The most distinctive thing about this stretch of the target is an arginine. It sits on a helix, carries a positive charge and has greasy residues for neighbors, so a binder has to satisfy both kinds of chemistry at once. The target is a universal stress protein from Methylocystis, possibly a single domain of it, and the binder is a nanobody, a small antibody domain that grips mainly with three loops, CDR1, CDR2 and CDR3.

Target sequence: MLGKILLPVDLTQPEMTKLAIDQAKELASAFNCDFRLVNVQSLIPISFFDYVPQDFDSRIRQGLEEEIAAIAQEIGCGPDRISTKVLFGPVYHKLLEEAETWGADLILLCSHKPGMDRFLIGSTADAIVQHAKCSVWVVRAAR

Starting nanobody: DVQLVESGGGLVQPGGSLRLSCAASESISNFKMMAWYRQGPGEQRELVAVIFDDGDARYADSVKGRFTISRDNAKNMVYLLMSNLRPEDTAVYYCNRFFRGPWGQGTQVTVSS

Co-folded model of the target and the binder:
């Protein structure tokens, strides 16, 4: 059932972010579901953290959290139905870990255009589909 | 969406300097963070430096003391001043609005003896 939907977003891919927002709006209007927007930062070297990796209290983390919160507000389904999280590390691993920890019923993946992004869809989507313990929905952009 | 165009790369000897430029198609005054990334041959793209809207900056350990990120909101420009360049700095350098916008083509920096 559509209770908890994990919604990964890559903020450097505005077309996929818009697709994710539009799909979330449709689901929120049609179903009584909750969302967790997740941004996984795999491009930040360890040297940008103030402490060991498990301590993310940094100005960079705060800035990331503010940006993804703005995306959450664009979905417009109310603050009690949507939460946000920034994770650091390998994309598919962190998404699967978060889906399990949060108890997601569905992971909603947005498909990138061919040749545009080699990290979020394609090999990442294959890994998530193969290893997720919940349902996975791949939404494709029109060609 | 904001368009970002990187320039200023080139071939330089070890110990040399370059200034990279990032021209934005829109005002950057409201962008909380701007950043430079780099991608070496066969490597994953990595964050090099971040500049906040108040001018505060953060750097990867590999470039601290050698690179300086700056922004000029009036000109819609972000810069990366690179000094004391080393062969390991060879990469394509990308400017980005830290959370938004597509990647540009980047600008190649080659440091060779």
């Amino acid at each position: 059932m559509l209770g908890k939907i994990l919604l990964p977003v890559d903020l450097t891919q505005p077309e996929m972010t818009k697709l994710a927002i539009d799909q979330a709006k449709e689901l929120a209007s049609a179903f009584n579901c909750d969302f967790r927007l997740v941004n996984v930062q795999s491009l930040i070297p360890i040297s940008f953290f103030d402490y060991v990796p498990q301590d993310f209290d940094s100005r960079i983390r705060q800035g990331l959290e503010e940006e993804i919160a703005a995306i959450a507000q664009e979905i417009g389904c109310g603050p009690d139905r949507i939460s946000t999280k920034v994770l650091f590390g390998p994309v598919y691993h962190k998404l699967l870990e978060e889906a399990e920890t949060w108890g997601a019923d569905l992971i909603l993946l947005c498909s990138h255009k061919p040749g545009m992004d080699r990290f979020l869809i394609g090999s990442t989507a294959d890994a998530i589909v193969q290893h997720a313990k919940c349902s996975v929905w791949v939404v494709r952009a029109a060609r | 969406d904001v368009q970002l165009v990187e320039s200023g790369g080139g071939l330089v000897q070890p110990g040399g300097s370059l200034r990279l430029s990032c021209a934005a198609s829109e005002s950057i005054s409201n962008f909380k963070m701007m950043a430079w990334y780099r991608q070496g041959p066969g490597e994953q793209r990595e964050l090099v430096a971040v500049i906040f809207d108040d001018g505060d900056a953060r750097y990867a350990d590999s470039v601290k003391g050698r690179f300086t990120i700056s922004r000029d909101n009036a000109k819609n420009m972000v810069y990366l001043l690179m000094s004391n360049l080393r062969p390991e700095d060879t990469a394509v350098y990308y400017c980005n609005r830290f959370f938004r916008g597509p990647w540009g083509q980047g600008t190649q920096v080659t440091v060779s003896s």

Residues are numbered straight along each chain, not by an antibody scheme. The arginine is the target's Arg59. In the starting model, the binder's Asp54 and Asp56, both in CDR2, form salt bridges with it, while Phe52 packs against it and Ile60. CDR3 covers the neighboring helix: Phe98 and Phe99 lie on Leu64, and Arg100 pairs with Glu67. The structures here and the effects on binding are all computed; plausible as they may be, nothing has been measured. Each step below changes one or two residues in the best design so far, the incumbent.

The first step pairs D56H in CDR2 with R100F in CDR3. Introduced into the incumbent, the two mutations are predicted to produce a loss in binding, so the starting design stays. Asp56 had a salt bridge with the target's Arg59, and Arg100 had one with Glu67. The model gives no trustworthy placement for the new side chains. A likely reason is that histidine cannot offer Arg59 the negative charge that aspartate did, though the pairing leaves the share of Phe100 unknown.

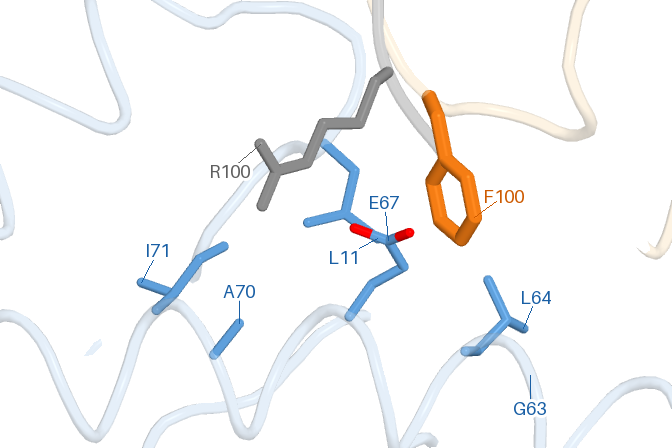
Close-up of R100F, with the old side chain in gray, the new one in orange and the target's residues, including Leu64 and Glu67, in blue. These views use one predicted model apiece and draw its polar contacts as dashes; the text follows the consensus of the predictions, so the two can differ.

The next step brings in F52L in CDR2 and F99N in CDR3. The predicted outcome, with the incumbent as the point of comparison, is a gain, and both mutations are carried forward. Phe52 had packed on Arg59 and Ile60; Leu52 packs on Phe56 and Arg59. Phe99 had covered Leu11, Gly63, Leu64 and Glu67, whereas Asn99 hydrogen-bonds to Gln41. Around them, Met33 reaches Ile60, and Val50 and Asp56 meet Phe56, though Asp56 gives up its salt bridge with Arg59. Leucine suits greasy Phe56 and asparagine suits polar Gln41, which may explain the gain, but the two effects cannot be separated.

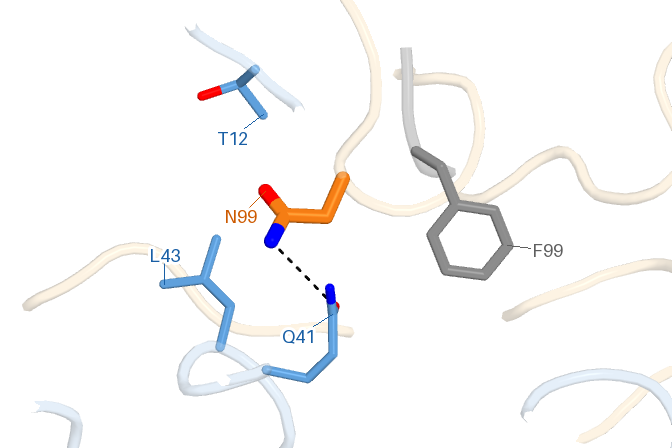
Close-up of F99N, with the old binder laid onto the new pose and the target's Thr12, Gln41 and Leu43 shown.

R58E comes alone, in CDR2. Following this mutation, the binder is expected to bind the target more tightly than the incumbent, and Glu58 is kept. Arg58 had packed on the target's Phe48, Pro53 and Phe56 and formed a salt bridge with Asp57. Glu58 gives up that bridge and rests on Val52, Pro53 and Phe56. Elsewhere Met33 now touches Leu64, and Arg100 touches Leu11. Trading a salt bridge for a few nonpolar contacts is not an obvious bargain, and the contacts do not really explain the gain.

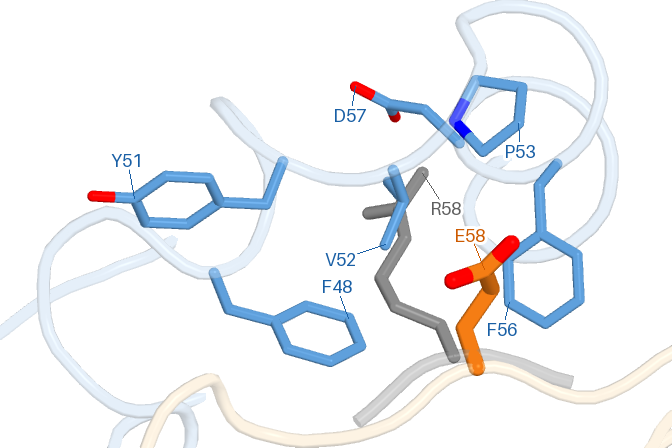
Close-up of R58E, with the target's Val52, Pro53, Phe56 and Asp57 among the residues shown.

Now D54Q in CDR2 is combined with R100L in CDR3. What this pair does to predicted binding, relative to the incumbent, is improve it, and both mutations move into the design. Asp54 had a salt bridge with Arg59; Gln54 has a hydrogen bond to it. Leu100 keeps Arg100's packing on Leu11, Leu64 and Glu67 but not its salt bridge with Glu67. Nearby residues take over the charge pairing: Asp56 now bridges to Arg59, and Arg97 to Glu67. Asn99 loses its hydrogen bond to Gln41, and the backbone hydrogen bond between Gly101 and Leu11 goes too. One inference is that leucine is simply a better match for Leu11 and Leu64, with the charges still answered by neighbors.

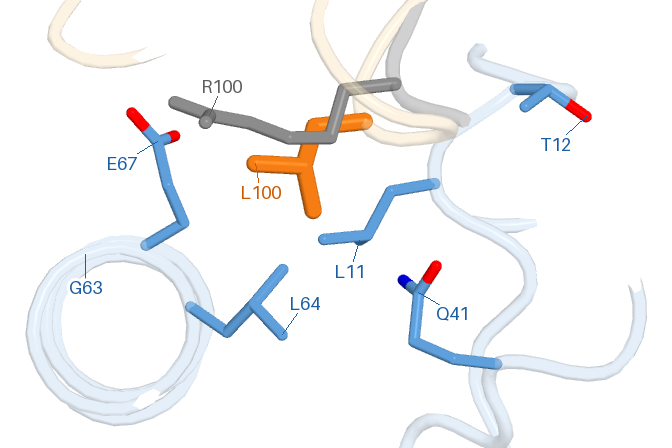
Close-up of R100L, with the target's Leu11, Leu64 and Glu67 among the residues shown.

Q54D, which restores the original aspartate, is tried together with P102Q near the end of CDR3. In this variant, the modelled bond with the target is about as strong as in the incumbent, so neither mutation is adopted. Asp54 trades the hydrogen bond for a salt bridge with Arg59, and Gln102 still packs on Pro14, as Pro102 did. Asp1, at the start of the chain, loses its own contact with Pro14. Both new side chains keep their old partners, which probably accounts for the small effect.

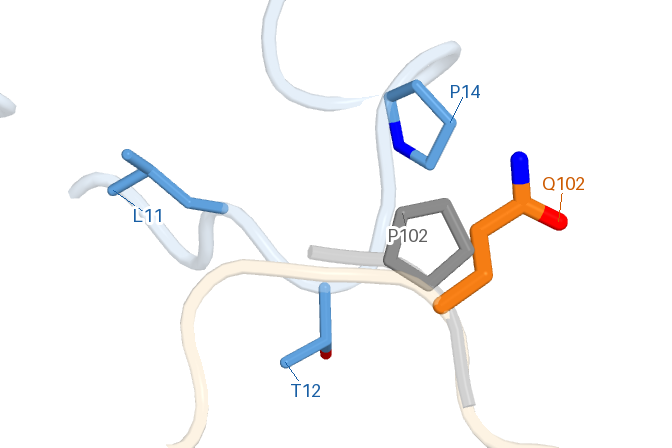
Close-up of P102Q, with the target's Leu11, Thr12 and Pro14.

Two neighbors in CDR2 change next, A57G and E58D. Introduced into the incumbent, they are predicted to produce a large loss in binding, and the design stays as it was. Ala57 had only brushed Phe56, while Glu58 packed on Val52, Pro53 and Phe56. The variant's pose is too uncertain to read new contacts from. Aspartate has the same charge as glutamate but is shorter, so reach may be the problem, although the glycine could share the blame.

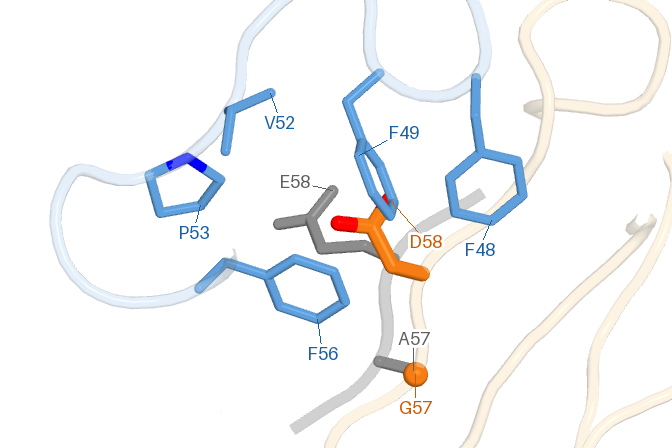
Close-up of E58D and A57G, with the target's Val52, Pro53 and Phe56 among the residues shown.

M33S in CDR1 is joined by L52A in CDR2. The predicted outcome, set against the incumbent, is a heavy loss, and both are dropped. Met33 had packed on the target's Ile60, Gly63 and Leu64, and Leu52 on Phe56 and Arg59. No reliable arrangement emerges for the replacements. Serine and alanine are both smaller, and serine is polar as well, so the likely cost is lost greasy surface against the helix; which position costs more is unknown.

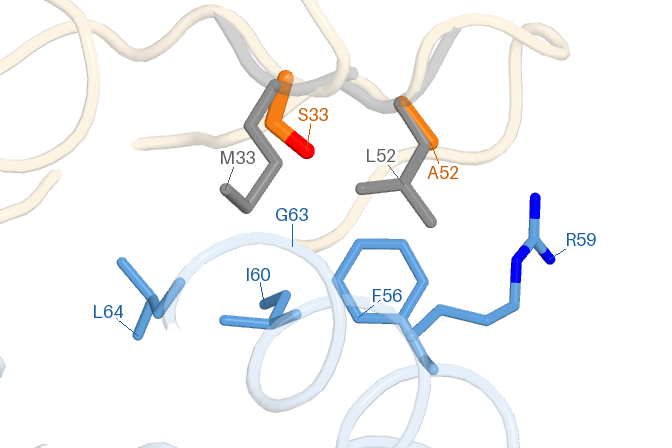
Close-up of M33S and L52A, with the variant laid onto the earlier design's pose and the target's Phe56, Arg59, Ile60 and Leu64 among the residues shown.

L52P tests that CDR2 position by itself. Following this mutation, the binder is expected to bind the target far less tightly than the incumbent, so Leu52 remains. Leucine's contacts with Phe56 and Arg59 have no dependable counterpart in the model of the variant. Proline is smaller and more rigid than leucine, which may leave it poorly able to cover the same two residues.

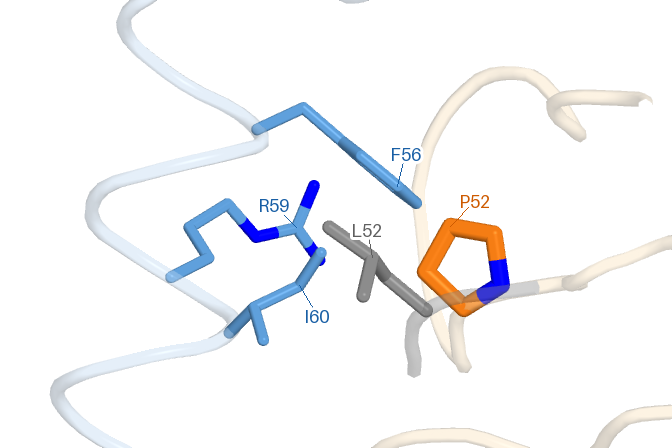
Close-up of L52P, with the target's Phe56, Arg59 and Ile60.

Y59M, at the end of CDR2, is paired with F98W in CDR3. What they do to predicted binding, relative to the incumbent, is reduce it sharply, and neither is kept. Tyr59 had been only a light neighbor of Phe48, but Phe98 packed on Ile44, Ile60 and Leu64. The new side chains cannot be placed with confidence. Tryptophan is aromatic like phenylalanine but larger, so it may be too big for this spot, though the methionine may also contribute.

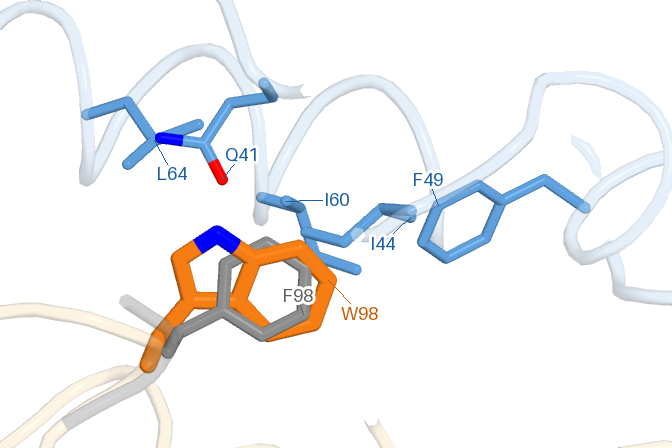
Close-up of F98W, with the target's Ile44, Ile60 and Leu64 among the residues shown.

E58M in CDR2 goes in with G101L in CDR3. In this variant, the bond with the target is predicted to be much weaker than in the incumbent, which is retained. Glu58 had rested on Val52, Pro53 and Phe56, and Gly101 had sat close to Leu11 and Thr12 without packing firmly on them. The model offers no clear picture of what replaces either. Leucine adds bulk where glycine had no side chain at all, a plausible source of trouble, but the change at 58 is just as open to suspicion.

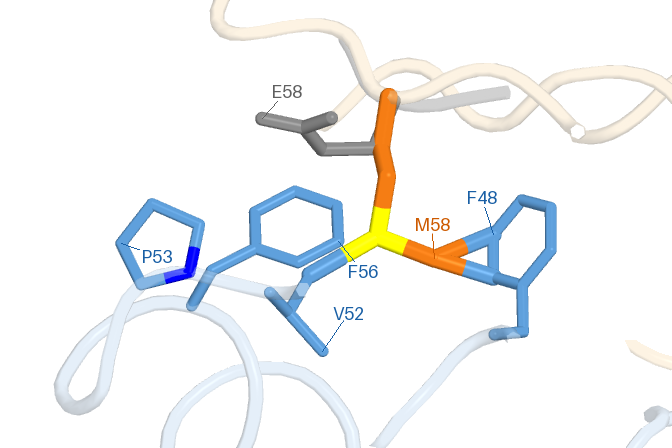
Close-up of E58M, with the target's Phe48, Val52, Pro53 and Phe56.

Side by side in CDR3, N99L and L100M change together. Introduced into the incumbent, they are predicted to produce a large loss in binding, and both are set aside. This time the pose is clear. Asn99 had only lain near Leu11, Thr12, Val40, Gln41 and Leu43, while Leu99 packs on Thr12, Gln41, Leu43 and Ile44. Met100 keeps all of Leu100's contacts, and Gly101 regains its backbone hydrogen bond with Leu11. Against that, the binder's Tyr37 loses Leu43, and Leu47 loses its packing on Ile44. Perhaps the bulkier Leu99 crowds out those framework contacts; in any case, more contact at one position has not meant better predicted binding.

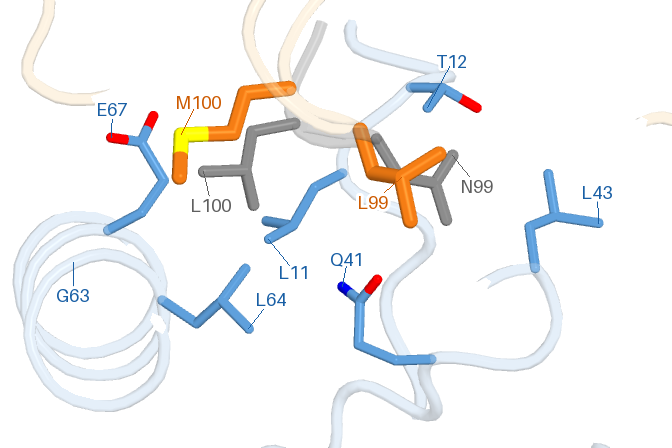
Close-up of L100M and N99L, with the target's Thr12, Gln41, Leu43 and Leu64 among the residues shown.

R97P and G101K, both in CDR3, follow. The predicted outcome, compared with the incumbent, is a severe loss, so Arg97 and Gly101 stay. Arg97 had formed the salt bridge with the target's Glu67, while Gly101 lay near Leu11 and Thr12. How the altered loop would sit is left unresolved. Proline has no charge to offer Glu67, which is a reasonable explanation, but the long lysine at 101 could be harmful too.

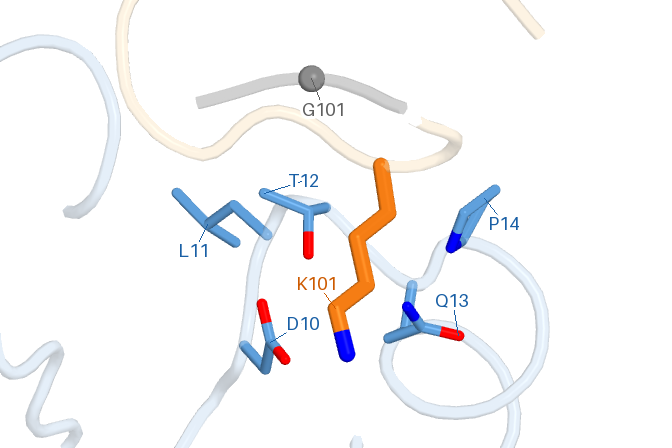
Close-up of G101K, with the variant laid onto the earlier design's pose and the target's Leu11, Thr12 and Pro14 among the residues shown.

G101T is combined with P102Y at the next position along. Following these mutations, the binder is expected to bind the target far less tightly than the incumbent, and the design is unchanged. Gly101 had been close to Leu11 and Thr12, and Pro102 had packed on Pro14. The predicted pose is too vague to show what the new residues touch. Both are larger than what they replace, so crowding is a fair guess, with no way to divide it between them.

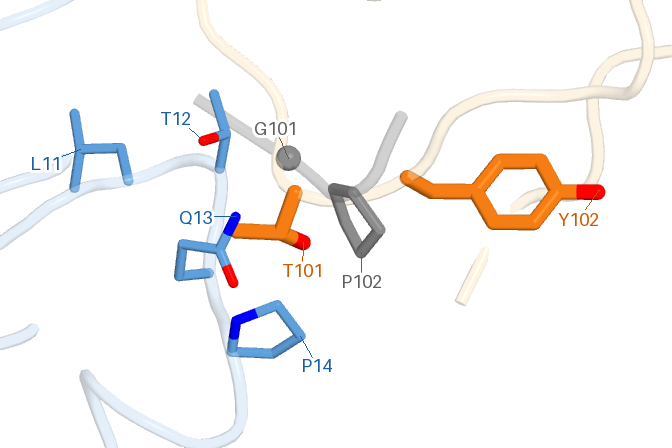
Close-up of G101T and P102Y, with the target's Leu11, Thr12 and Pro14 among the residues shown.

E58L in CDR2 is tried with G101L in CDR3. What the pair does to predicted binding, relative to the incumbent, is reduce it by a wide margin, and neither enters the design. Glu58's packing on Val52, Pro53 and Phe56 and Gly101's place beside Leu11 and Thr12 are the starting points; no new contacts can be trusted. Leucine might seem natural beside so many greasy residues, yet it lacks glutamate's charge, and added bulk at 101 may hurt as well.

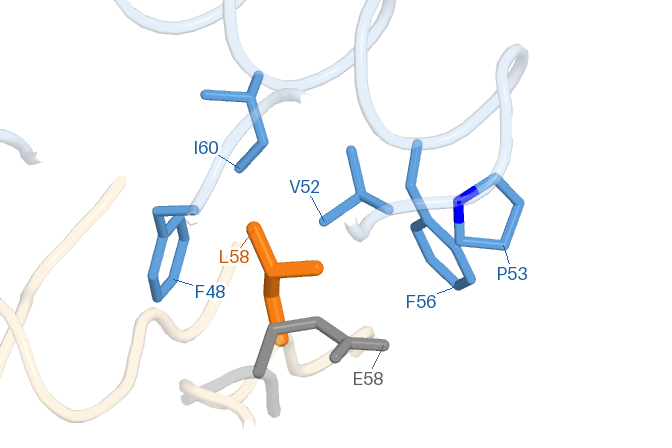
Close-up of E58L, with the target's Val52, Pro53, Phe56 and Ile60 among the residues shown.

D53T and E58D fall within the same loop, CDR2. In this variant, the bond with the target is predicted to be far weaker than in the incumbent, and both are rejected. Asp53 had been a loose neighbor of Arg59, and Thr53 has no steady contact with the target. Asp58 touches Phe48 and Phe56 but no longer Val52 or Pro53, and the binder's Asp61 loses Tyr51. The shorter acid probably covers less of this patch, though losing a negative charge near Arg59 may matter as well.

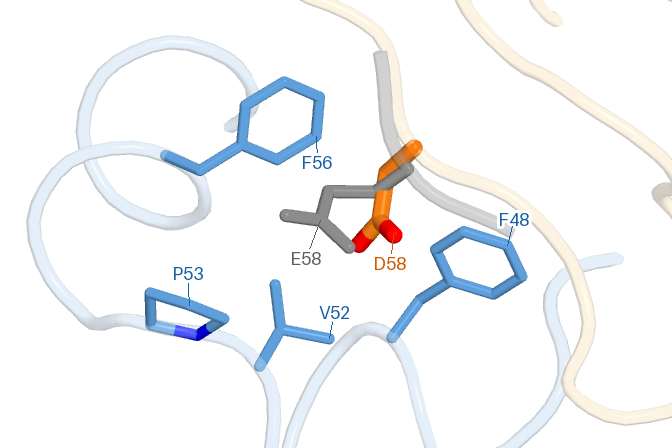
Close-up of E58D, with the target's Phe48, Val52, Pro53 and Phe56.

L52Q in CDR2 is matched with N99D in CDR3. Introduced into the incumbent, they are predicted to produce a large loss in binding, and Leu52 and Asn99 are retained. Leu52 had packed on Phe56 and Arg59, and Asn99 lay among Leu11, Thr12, Val40, Gln41 and Leu43. The model does not commit to a position for either newcomer. Aspartate would put a charge among uncharged residues, and glutamine is a more polar partner for Phe56; either could be the cause.

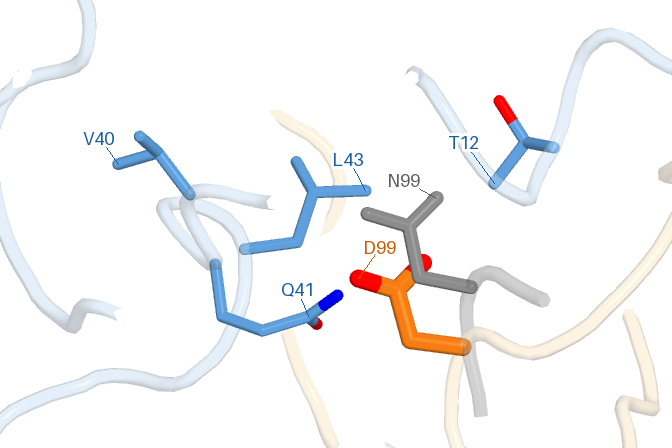
Close-up of N99D, with the target's Thr12, Val40, Gln41 and Leu43.

G101R tests the CDR3 glycine on its own. The predicted outcome, with the incumbent as the reference, is a large loss, and the glycine stays. Gly101 had sat near Leu11 and Thr12, and the model finds no convincing home for the arginine. A long, charged side chain probably has no good place to go where glycine had none.

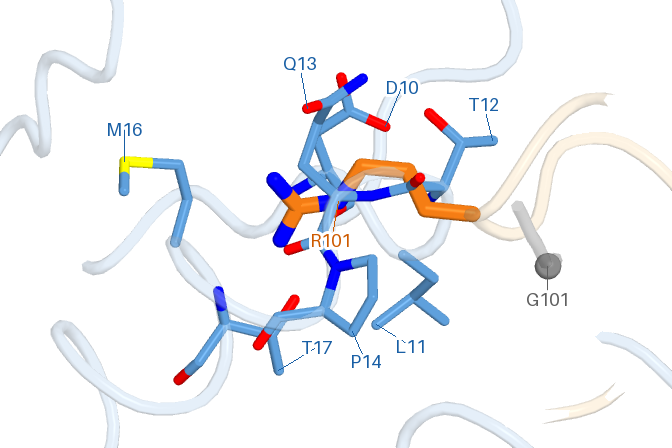
Close-up of G101R, with the variant laid onto the earlier design's pose and the target's Leu11, Thr12 and Pro14 among the residues shown.

The best design is therefore the one carrying F52L, F99N, R58E, D54Q and R100L, and it is predicted to bind far better than the starting nanobody.

Final nanobody: DVQLVESGGGLVQPGGSLRLSCAASESISNFKMMAWYRQGPGEQRELVAVILDQGDAEYADSVKGRFTISRDNAKNMVYLLMSNLRPEDTAVYYCNRFNLGPWGQGTQVTVSS

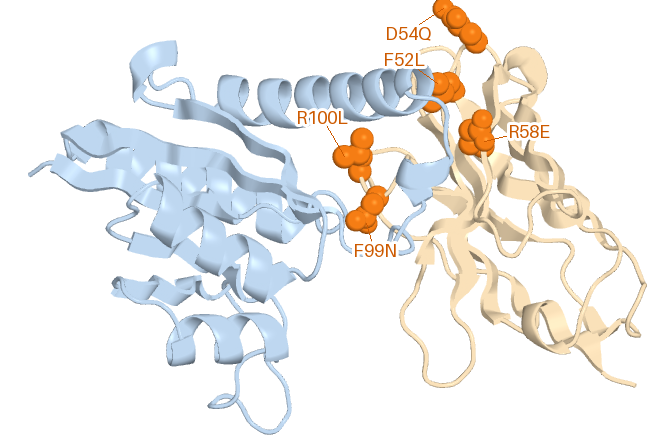
The whole final complex, with the target in pale blue, the binder in pale orange and the side chains that differ from the start as orange spheres.

What does this target want from a binder? For Arg59, the predictions favor a mix of polar and greasy partners: Asp56 for charge, a hydrogen-bonding or acidic residue at 54, where glutamine and aspartate look about equal, and leucine at 52, which also covers Phe56. Proline at 52 fails by itself; alanine and glutamine fail too, but only in company with other changes. At 58, next to Val52, Pro53 and Phe56, glutamate is the clear choice over arginine. Aspartate, methionine and leucine there all appear in losing pairs, so neither charge nor greasiness alone seems to be enough.

The helix around Ile60 and Leu64 is best met by greasy side chains, Met33 and Phe98, and Leu100 extends that cover to Leu11. Glu67 calls for a positive charge, which Arg97 supplies. Position 99 appears to favor a small, uncharged polar residue such as asparagine, though leucine and aspartate were each tried only alongside another change. Position 101 should stay glycine: arginine fails there by itself, and every pair with a larger residue at 101 also loses. Position 102 looks more forgiving, since glutamine keeps the contact with Pro14. Above all, the predictions advise against adding bulk near Leu11 and Thr12, or trimming the greasy residues that cover the helix.